The target is a polymer-forming cytoskeletal protein from the FCB group, possibly just one domain of it.

Target sequence: MQTKEKPTYTIIGTTTVIDGPVHVNGDIIIGGTIKSNIDAKGTVRIPEGGLVDGNIRAKEVHLNGRVTKGIYADEKIVLGIKSEFSGELVTKKLVVEEGAQISGKMQVTEKKANKIIESVNESE

Starting binder: SEESSVLLEIEFEDGNLNFRLSGKVRELASKEAKRKGLLKILEAAMEVVEEYLEKSNAKDEDSKSAIKQAKQFIEYLLKRFREQQQ

The predicted pose of the binder on its target:
Amino acid sequence: MQTKEKPTYTIIGTTTVIDGPVHVNGDIIIGGTIKSNIDAKGTVRIPEGGLVDGNIRAKEVHLNGRVTKGIYADEKIVLGIKSEFSGELVTKKLVVEEGAQISGKMQVTEKKANKIIESVNESE
Amino acid sequence: SEESSVLLEIEFEDGNLNFRLSGKVRELASKEAKRKGLLKILEAAMEVVEEYLEKSNAKDEDSKSAIKQAKQFIEYLLKRFREQQQ
């Protein structure tokens, strides 16, 4: 009955609204609306129609929906064709596809910038 | 996917900033509806490059030279595409 070997992933359906923080020890696909922060150990994927009104911390983030605050990905951020991003992002690798809508600040750097930003946000 | 839709890649690796811009930027800039979005992407890329050059103590001359060339290239594109307004 084990369908996969190891990490499982979480799928939030298009009609789902979560009004609270989400912590995932793995990958997550967000087809619906999350009105708070997301902390994932793996990859966060937000297809068209997905909305995150909060900060995202993950290993990778692949966006084709909408994010209104910060994206902090240790390895990579992909702003896809349908993405609408307004906020701040920090990552080691940024990929922007044609059609992505960006309104905000981008930083492509090592972990030092993430630490500084995280410390300030945390003390809020 | 990445094959045909990737416009811009920027990666920080071992103190170096790697930059790749798709050749399709010219085609996208010719479409009025796409030009504004493209300019915002290029402006954000410029900020990344400028911050790297300022924060980097520029110990690696080859990496510094490559990023200065990327900066000049982005400046050229921004100037050209802004002149195509409307």

Every structure and effect described here is a computed prediction, and none rests on a binding measurement.

Problem: Each variant is made from the best design so far, called the reference, and compared with it. What does E11D do in the starting binder's first strand?

Solution: E11D is predicted to diminish binding. Both glutamate and aspartate lie against the target's K93, so the contacts offer no clear explanation. Aspartate keeps the charge but is shorter and less suited to strands, which may matter. The starting design remains the reference.

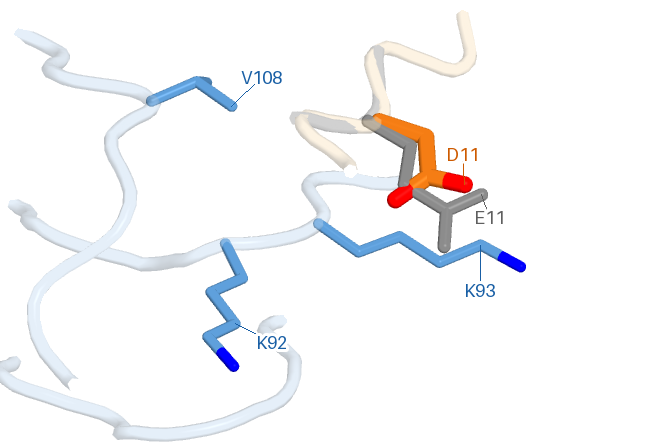
E11D near target K92, K93 and V108, with the old side chain gray, the new one orange and target residues blue. In every panel, a dashed line is a polar contact in that particular model; a bond that most other predictions lack is treated as absent in the text.

Problem: How does the binder fare with L7V/L8K/V48H?

Solution: Predicted affinity decreases sharply, and the variant cannot be placed reliably on the target. In the reference, L7 and L8 form backbone hydrogen bonds with target V96, and L8 also rests against that valine. V48, in the second helix, meets target M106 and V108. Lysine and histidine plausibly suit these greasy surfaces poorly, but no single mutation can be blamed.

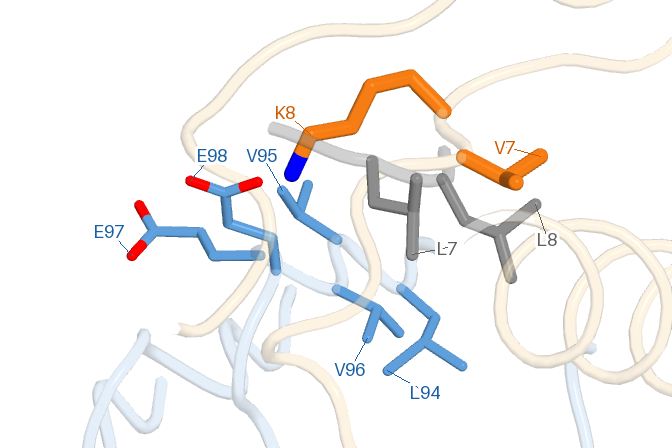
L7V and L8K overlaid on the reference pose, beside target L94 through E98.

Problem: What follows from I10P/V25A, in the first strand and first helix?

Solution: The pair is predicted to diminish binding greatly, leaving no dependable binding mode. Binder I10 normally pairs its backbone with target L94 and sets its side chain against target V108. Proline lacks an amide hydrogen and distorts strands, so it could break this pairing. V25 has no steady target contact, though its mutation may contribute too.

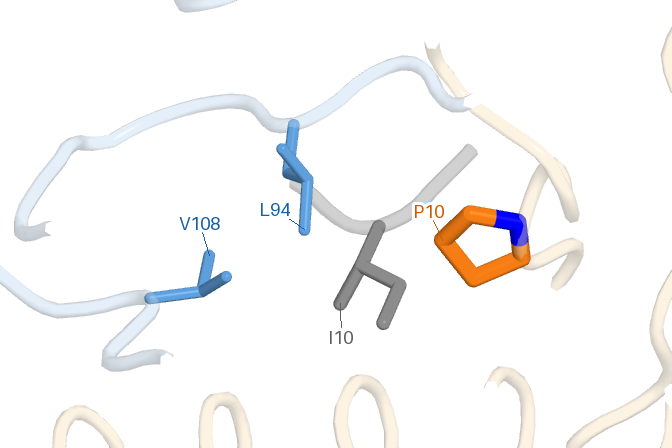
I10P overlaid on the reference pose, with target L94 and V108.

Problem: What is the effect of E9W/L28Y/K55M?

Solution: Predicted affinity decreases. Binder position 9 trades contact with target V95 for contact with K93. Y28 meets target E98 as leucine did, and position 55 stays clear of the target. Binder K24 gains a salt bridge to E98, while L7 loses its side-chain contact there. The larger rings may disturb the fit, but their effects cannot be separated.

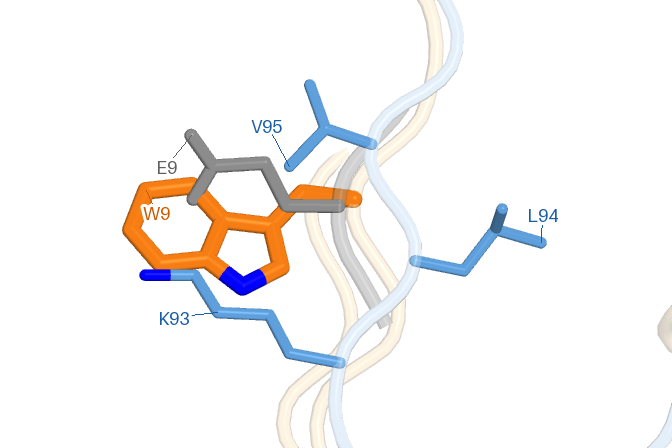
E9W beside target K93, L94 and V95.

Problem: How does S5M/L8I, near the binder's N-terminus, compare?

Solution: This variant is predicted to diminish binding. M5 still touches target I81 and E97 and keeps the backbone bond to E98, but without serine's hydroxyl it loses the hydrogen bond to E97. I8 keeps its backbone bond to target V96 but no longer nestles against it. Either loss could be responsible.

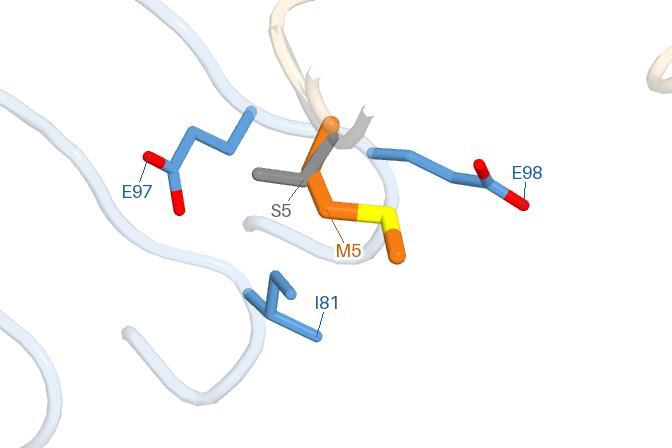
S5M with target I81, E97 and E98.

Problem: What happens with F12K/K24R?

Solution: Predicted affinity increases, and this variant becomes the reference. Like phenylalanine, K12 bonds through its backbone to target K92 and lies along V108, T109 and E110, where a positive charge may be welcome. Binder K24 only grazed target E98, whereas the longer arginine forms a salt bridge with it.

Binder D14 and G15 also gain backbone hydrogen bonds to E110, although D14 brings a like charge close to it, and S5 loses its I81 contact and its hydrogen bond to E97. Better charge pairing is a plausible reason for the gain, with the credit undivided between the mutations.

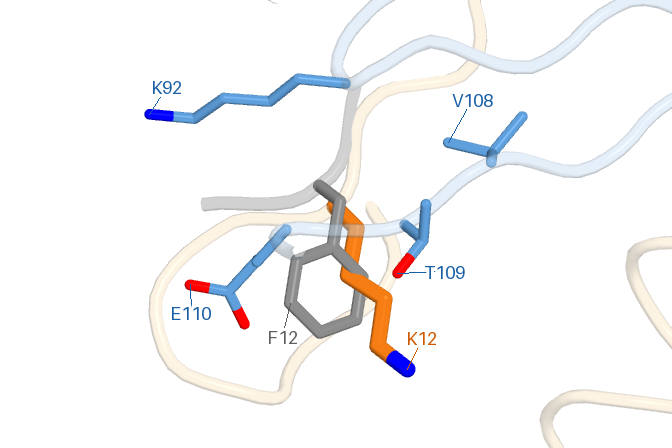
F12K among target K92, V108, T109 and E110.

Problem: What does I10P/A44S do to this reference?

Solution: It is predicted to diminish binding severely, and no trustworthy complex emerges. Binder A44, in the second helix, had rested against target M106, and serine is only a little larger. Proline again threatens the backbone pairing with target L94 and is the likelier cause.

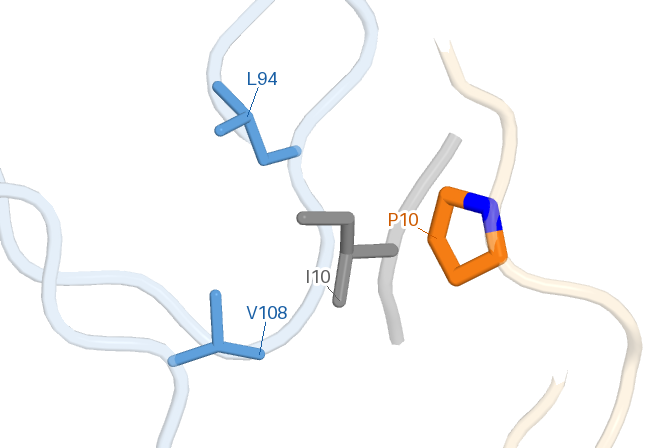
Target L94 and V108 with I10P, superimposed on the reference pose.

Problem: What about R24S/E47P, one mutation in each of the first two helices?

Solution: Predicted affinity decreases steeply, with the binder's position left uncertain. Serine is too short and uncharged to reproduce the salt bridge from R24 to target E98. Binder E47 has no steady target contact, but proline there could kink the helix that carries A44 and V48. Both are reasonable suspects.

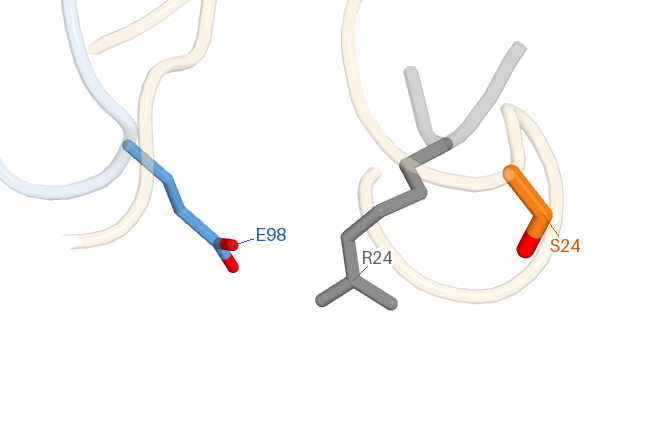
R24S superimposed on the reference pose, with target E98.

Problem: What does L7V do by itself?

Solution: L7V is predicted to diminish binding greatly, and the model finds no convincing placement. In this reference, binder L7 holds the target through a backbone bond to V96, which valine could also make, so the contacts do not explain the result. Perhaps leucine's length and shape help seat the strand. This mutation alone might have accounted for the outcome of L7V/L8K/V48H.

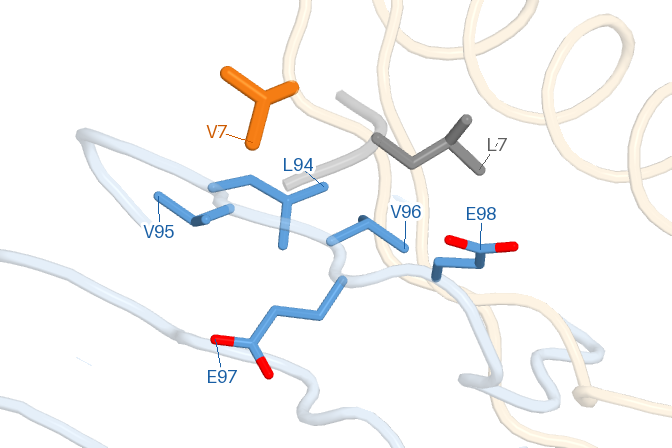
L7V laid onto the reference pose, beside target L94 through E98.

Problem: How does E3H/A44S/E51R fare?

Solution: The trio is predicted to boost binding and is carried forward as the reference. Binder S44 keeps the contact with target M106 and adds a hydrogen bond to the backbone of G104, which alanine's methyl group cannot do. Position 3 has no steady contact before or after. R51, in place of a glutamate that made none, approaches the like charge of target K105.

The new hydrogen bond is an appealing explanation, though it is not isolated. Serine is evidently acceptable at 44, which points further toward proline in I10P/A44S.

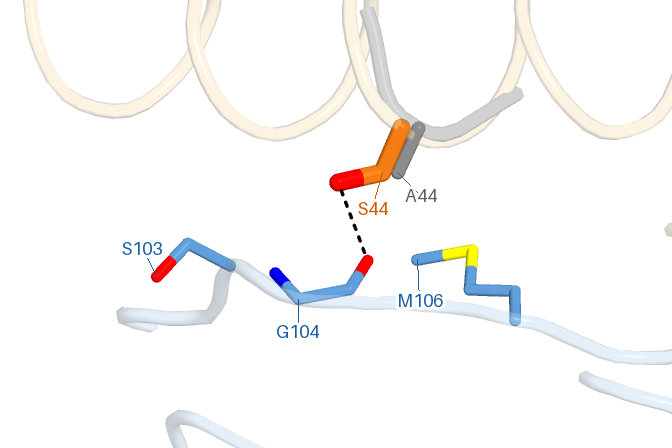
A44S beside target S103, G104 and M106.

Problem: What is the effect of V25A alone?

Solution: Predicted affinity decreases sharply, and the complex is no longer modelled with confidence. Binder V25 has no steady target contact, so the interface gives no direct answer. Valine may support the binder's own fold, with alanine leaving a cavity. The earlier I10P/V25A result therefore cannot be assigned to proline alone.

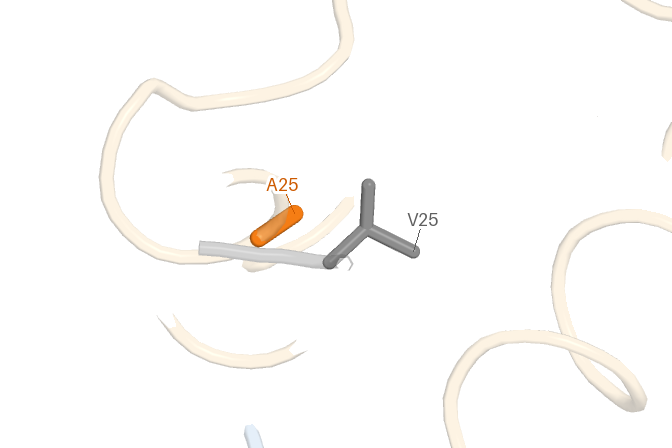
V25A, with no target residue close enough to be drawn.

Problem: What comes of S5V/I10P/G37N?

Solution: The combination is predicted to diminish binding greatly, with no reliable arrangement of the two chains. Binder S5 contributes a backbone bond to target E98, which valine could in principle keep, and G37 in the second helix has no steady contact. Proline's disruption of the pairing with target L94 is the simplest reading.

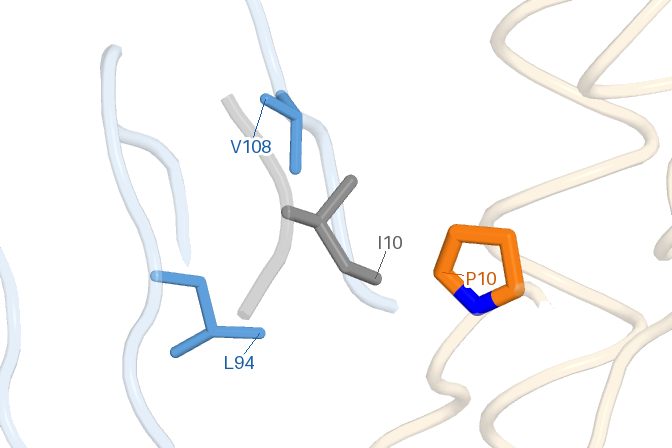
I10P laid onto the reference pose, near target L94 and V108.

Problem: And I10P/A29M/G37N?

Solution: Here predicted affinity decreases steeply, and the docking is again unresolved. Neither A29, in the binder's first helix, nor G37 steadily touches the target in the reference. Methionine might crowd the fold, but I10P is the only mutation that strikes an existing contact.

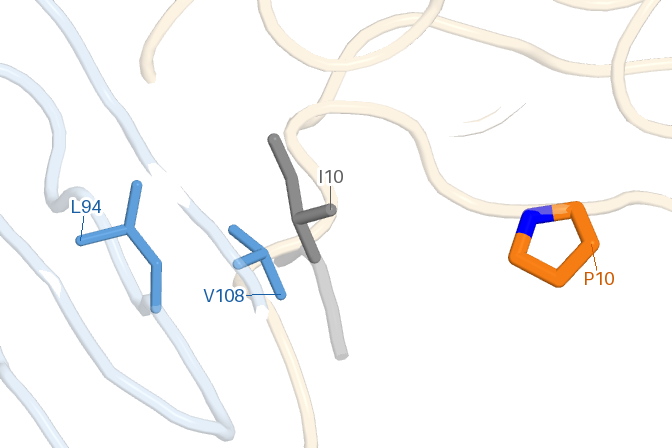
I10P and target L94 and V108, shown in the reference pose.

Problem: What does I10P/G37N do without a third mutation?

Solution: It is predicted to diminish binding severely, again without a credible bound structure. Neither S5V nor A29M is needed for that outcome. The likely problem remains the loss of binder I10's backbone bond to target L94 and its hydrophobic contact with V108.

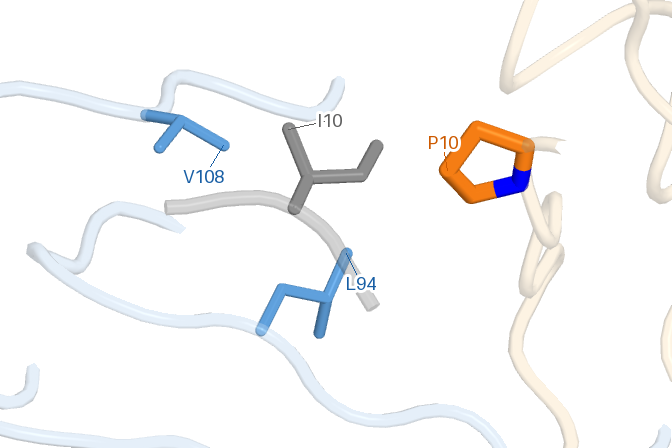
Target L94 and V108 beside I10P, overlaid on the reference pose.

Problem: How does the binder respond to A45T in the second helix?

Solution: Predicted affinity decreases greatly, and the binder has no well-defined place on the target. A45 only brushes target M106, so little direct contact is at stake. Threonine is bulkier, branched and less comfortable in helices, and may unsettle the segment bearing S44 and V48.

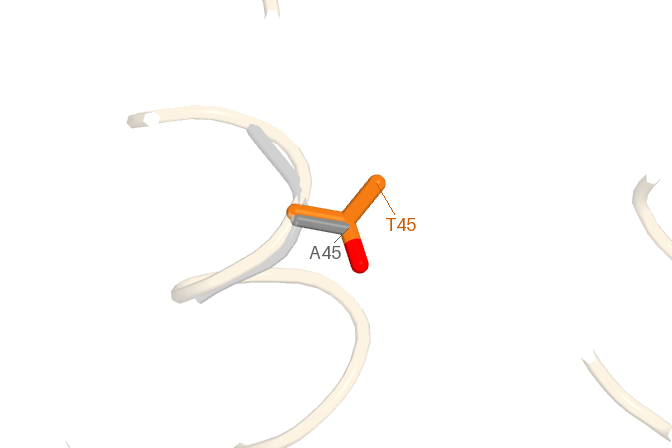
A45T in the reference pose, with no target residue near enough to be drawn.

Problem: What happens when the first strand carries E9I/I10M/K12S?

Solution: This variant is predicted to diminish binding sharply, and its placement is unreliable. In the reference, E9 meets target V95, I10 meets V108, and K12 stretches along V108, T109 and E110. The backbone bonds remain chemically possible, but serine lacks lysine's reach and methionine lacks isoleucine's strand-favoring branch. Side-chain fit probably matters too, though the individual effects are unknown.

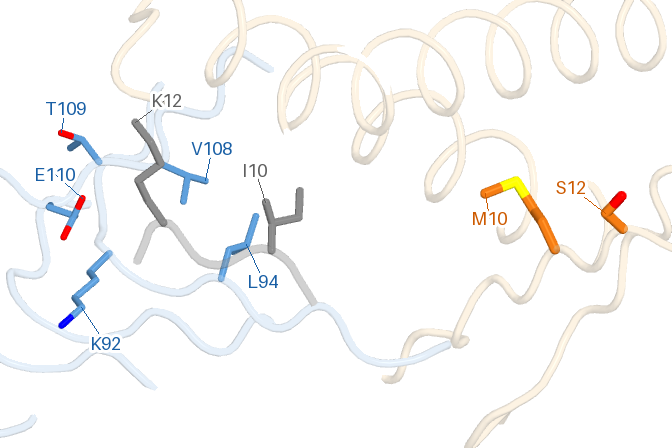
I10M and K12S overlaid on the reference pose, with target K92, L94, V108, T109 and E110.

Problem: What does S4A do in the binder's N-terminal loop?

Solution: Predicted affinity is essentially unchanged, and the reference keeps its serine. S4 has no steady contact there, while alanine touches target E97. A small contact from a probably flexible end seems to add little.

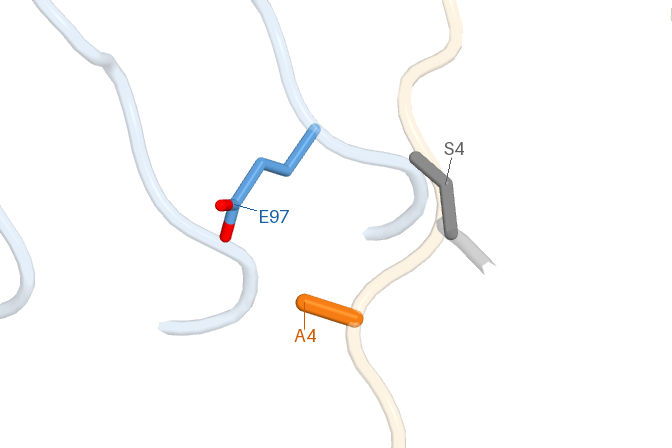
S4A near target E97, with the earlier binder laid onto the variant's pose.

Problem: What is the effect of G37N alone?

Solution: G37N is predicted to boost binding and is kept. Glycine made no steady contact, whereas asparagine reaches from the binder's second helix to hydrogen-bond with the backbone of target A100. Replacing glycine may also steady the helix. Since I10P/G37N differs from this variant only by proline, I10P accounts for that pair's large predicted loss.

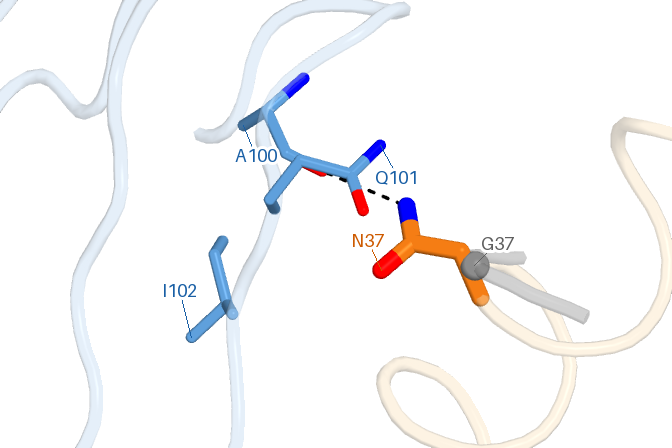
G37N beside target A100, Q101 and I102.

This last variant is the best overall. It carries E3H/F12K/K24R/G37N/A44S/E51R, its interface is modelled with confidence, and its predicted affinity is far above that of the starting design.

Final binder: SEHSSVLLEIEKEDGNLNFRLSGRVRELASKEAKRKNLLKILESAMEVVERYLEKSNAKDEDSKSAIKQAKQFIEYLLKRFREQQQ

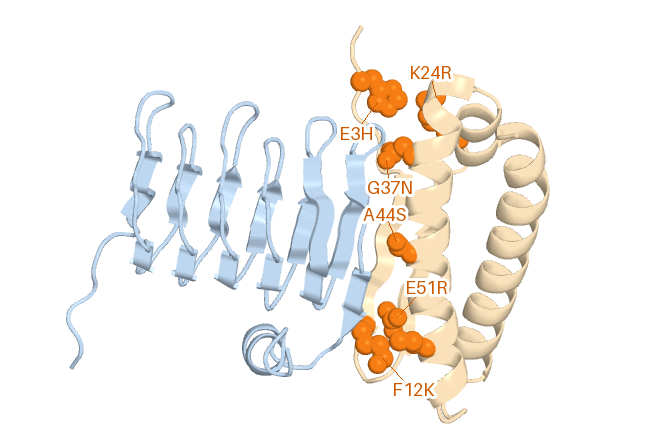
The final complex, with the target pale blue, the binder pale orange and side chains that differ from the start as orange spheres.

The predictions favor a binder that lays an unbroken strand along target K92 to E98, with backbone bonds from positions 5, 7, 8, 10 and 12. They favor leucine at 7 and 8 beside target V96, isoleucine at 10 against V108, and glutamate over aspartate at 11 beside K93. Long, positive side chains at binder 12 and 24, tested together, suit the target's acidic E110 and E98.

From the second helix, the favored design presents hydrophobic I41 to target I102, and V48 to M106 and V108. Polar side chains bond to the target's backbone: N37 to A100, S44 to G104 and R51 to M106, with only N37 shown to help by itself. The predictions argue against proline in the pairing strand, and probably in this helix. They also argue against L7V, V25A and A45T, small changes whose large effects suggest that the shape holding the contacts in place needs as much care as the contacts themselves.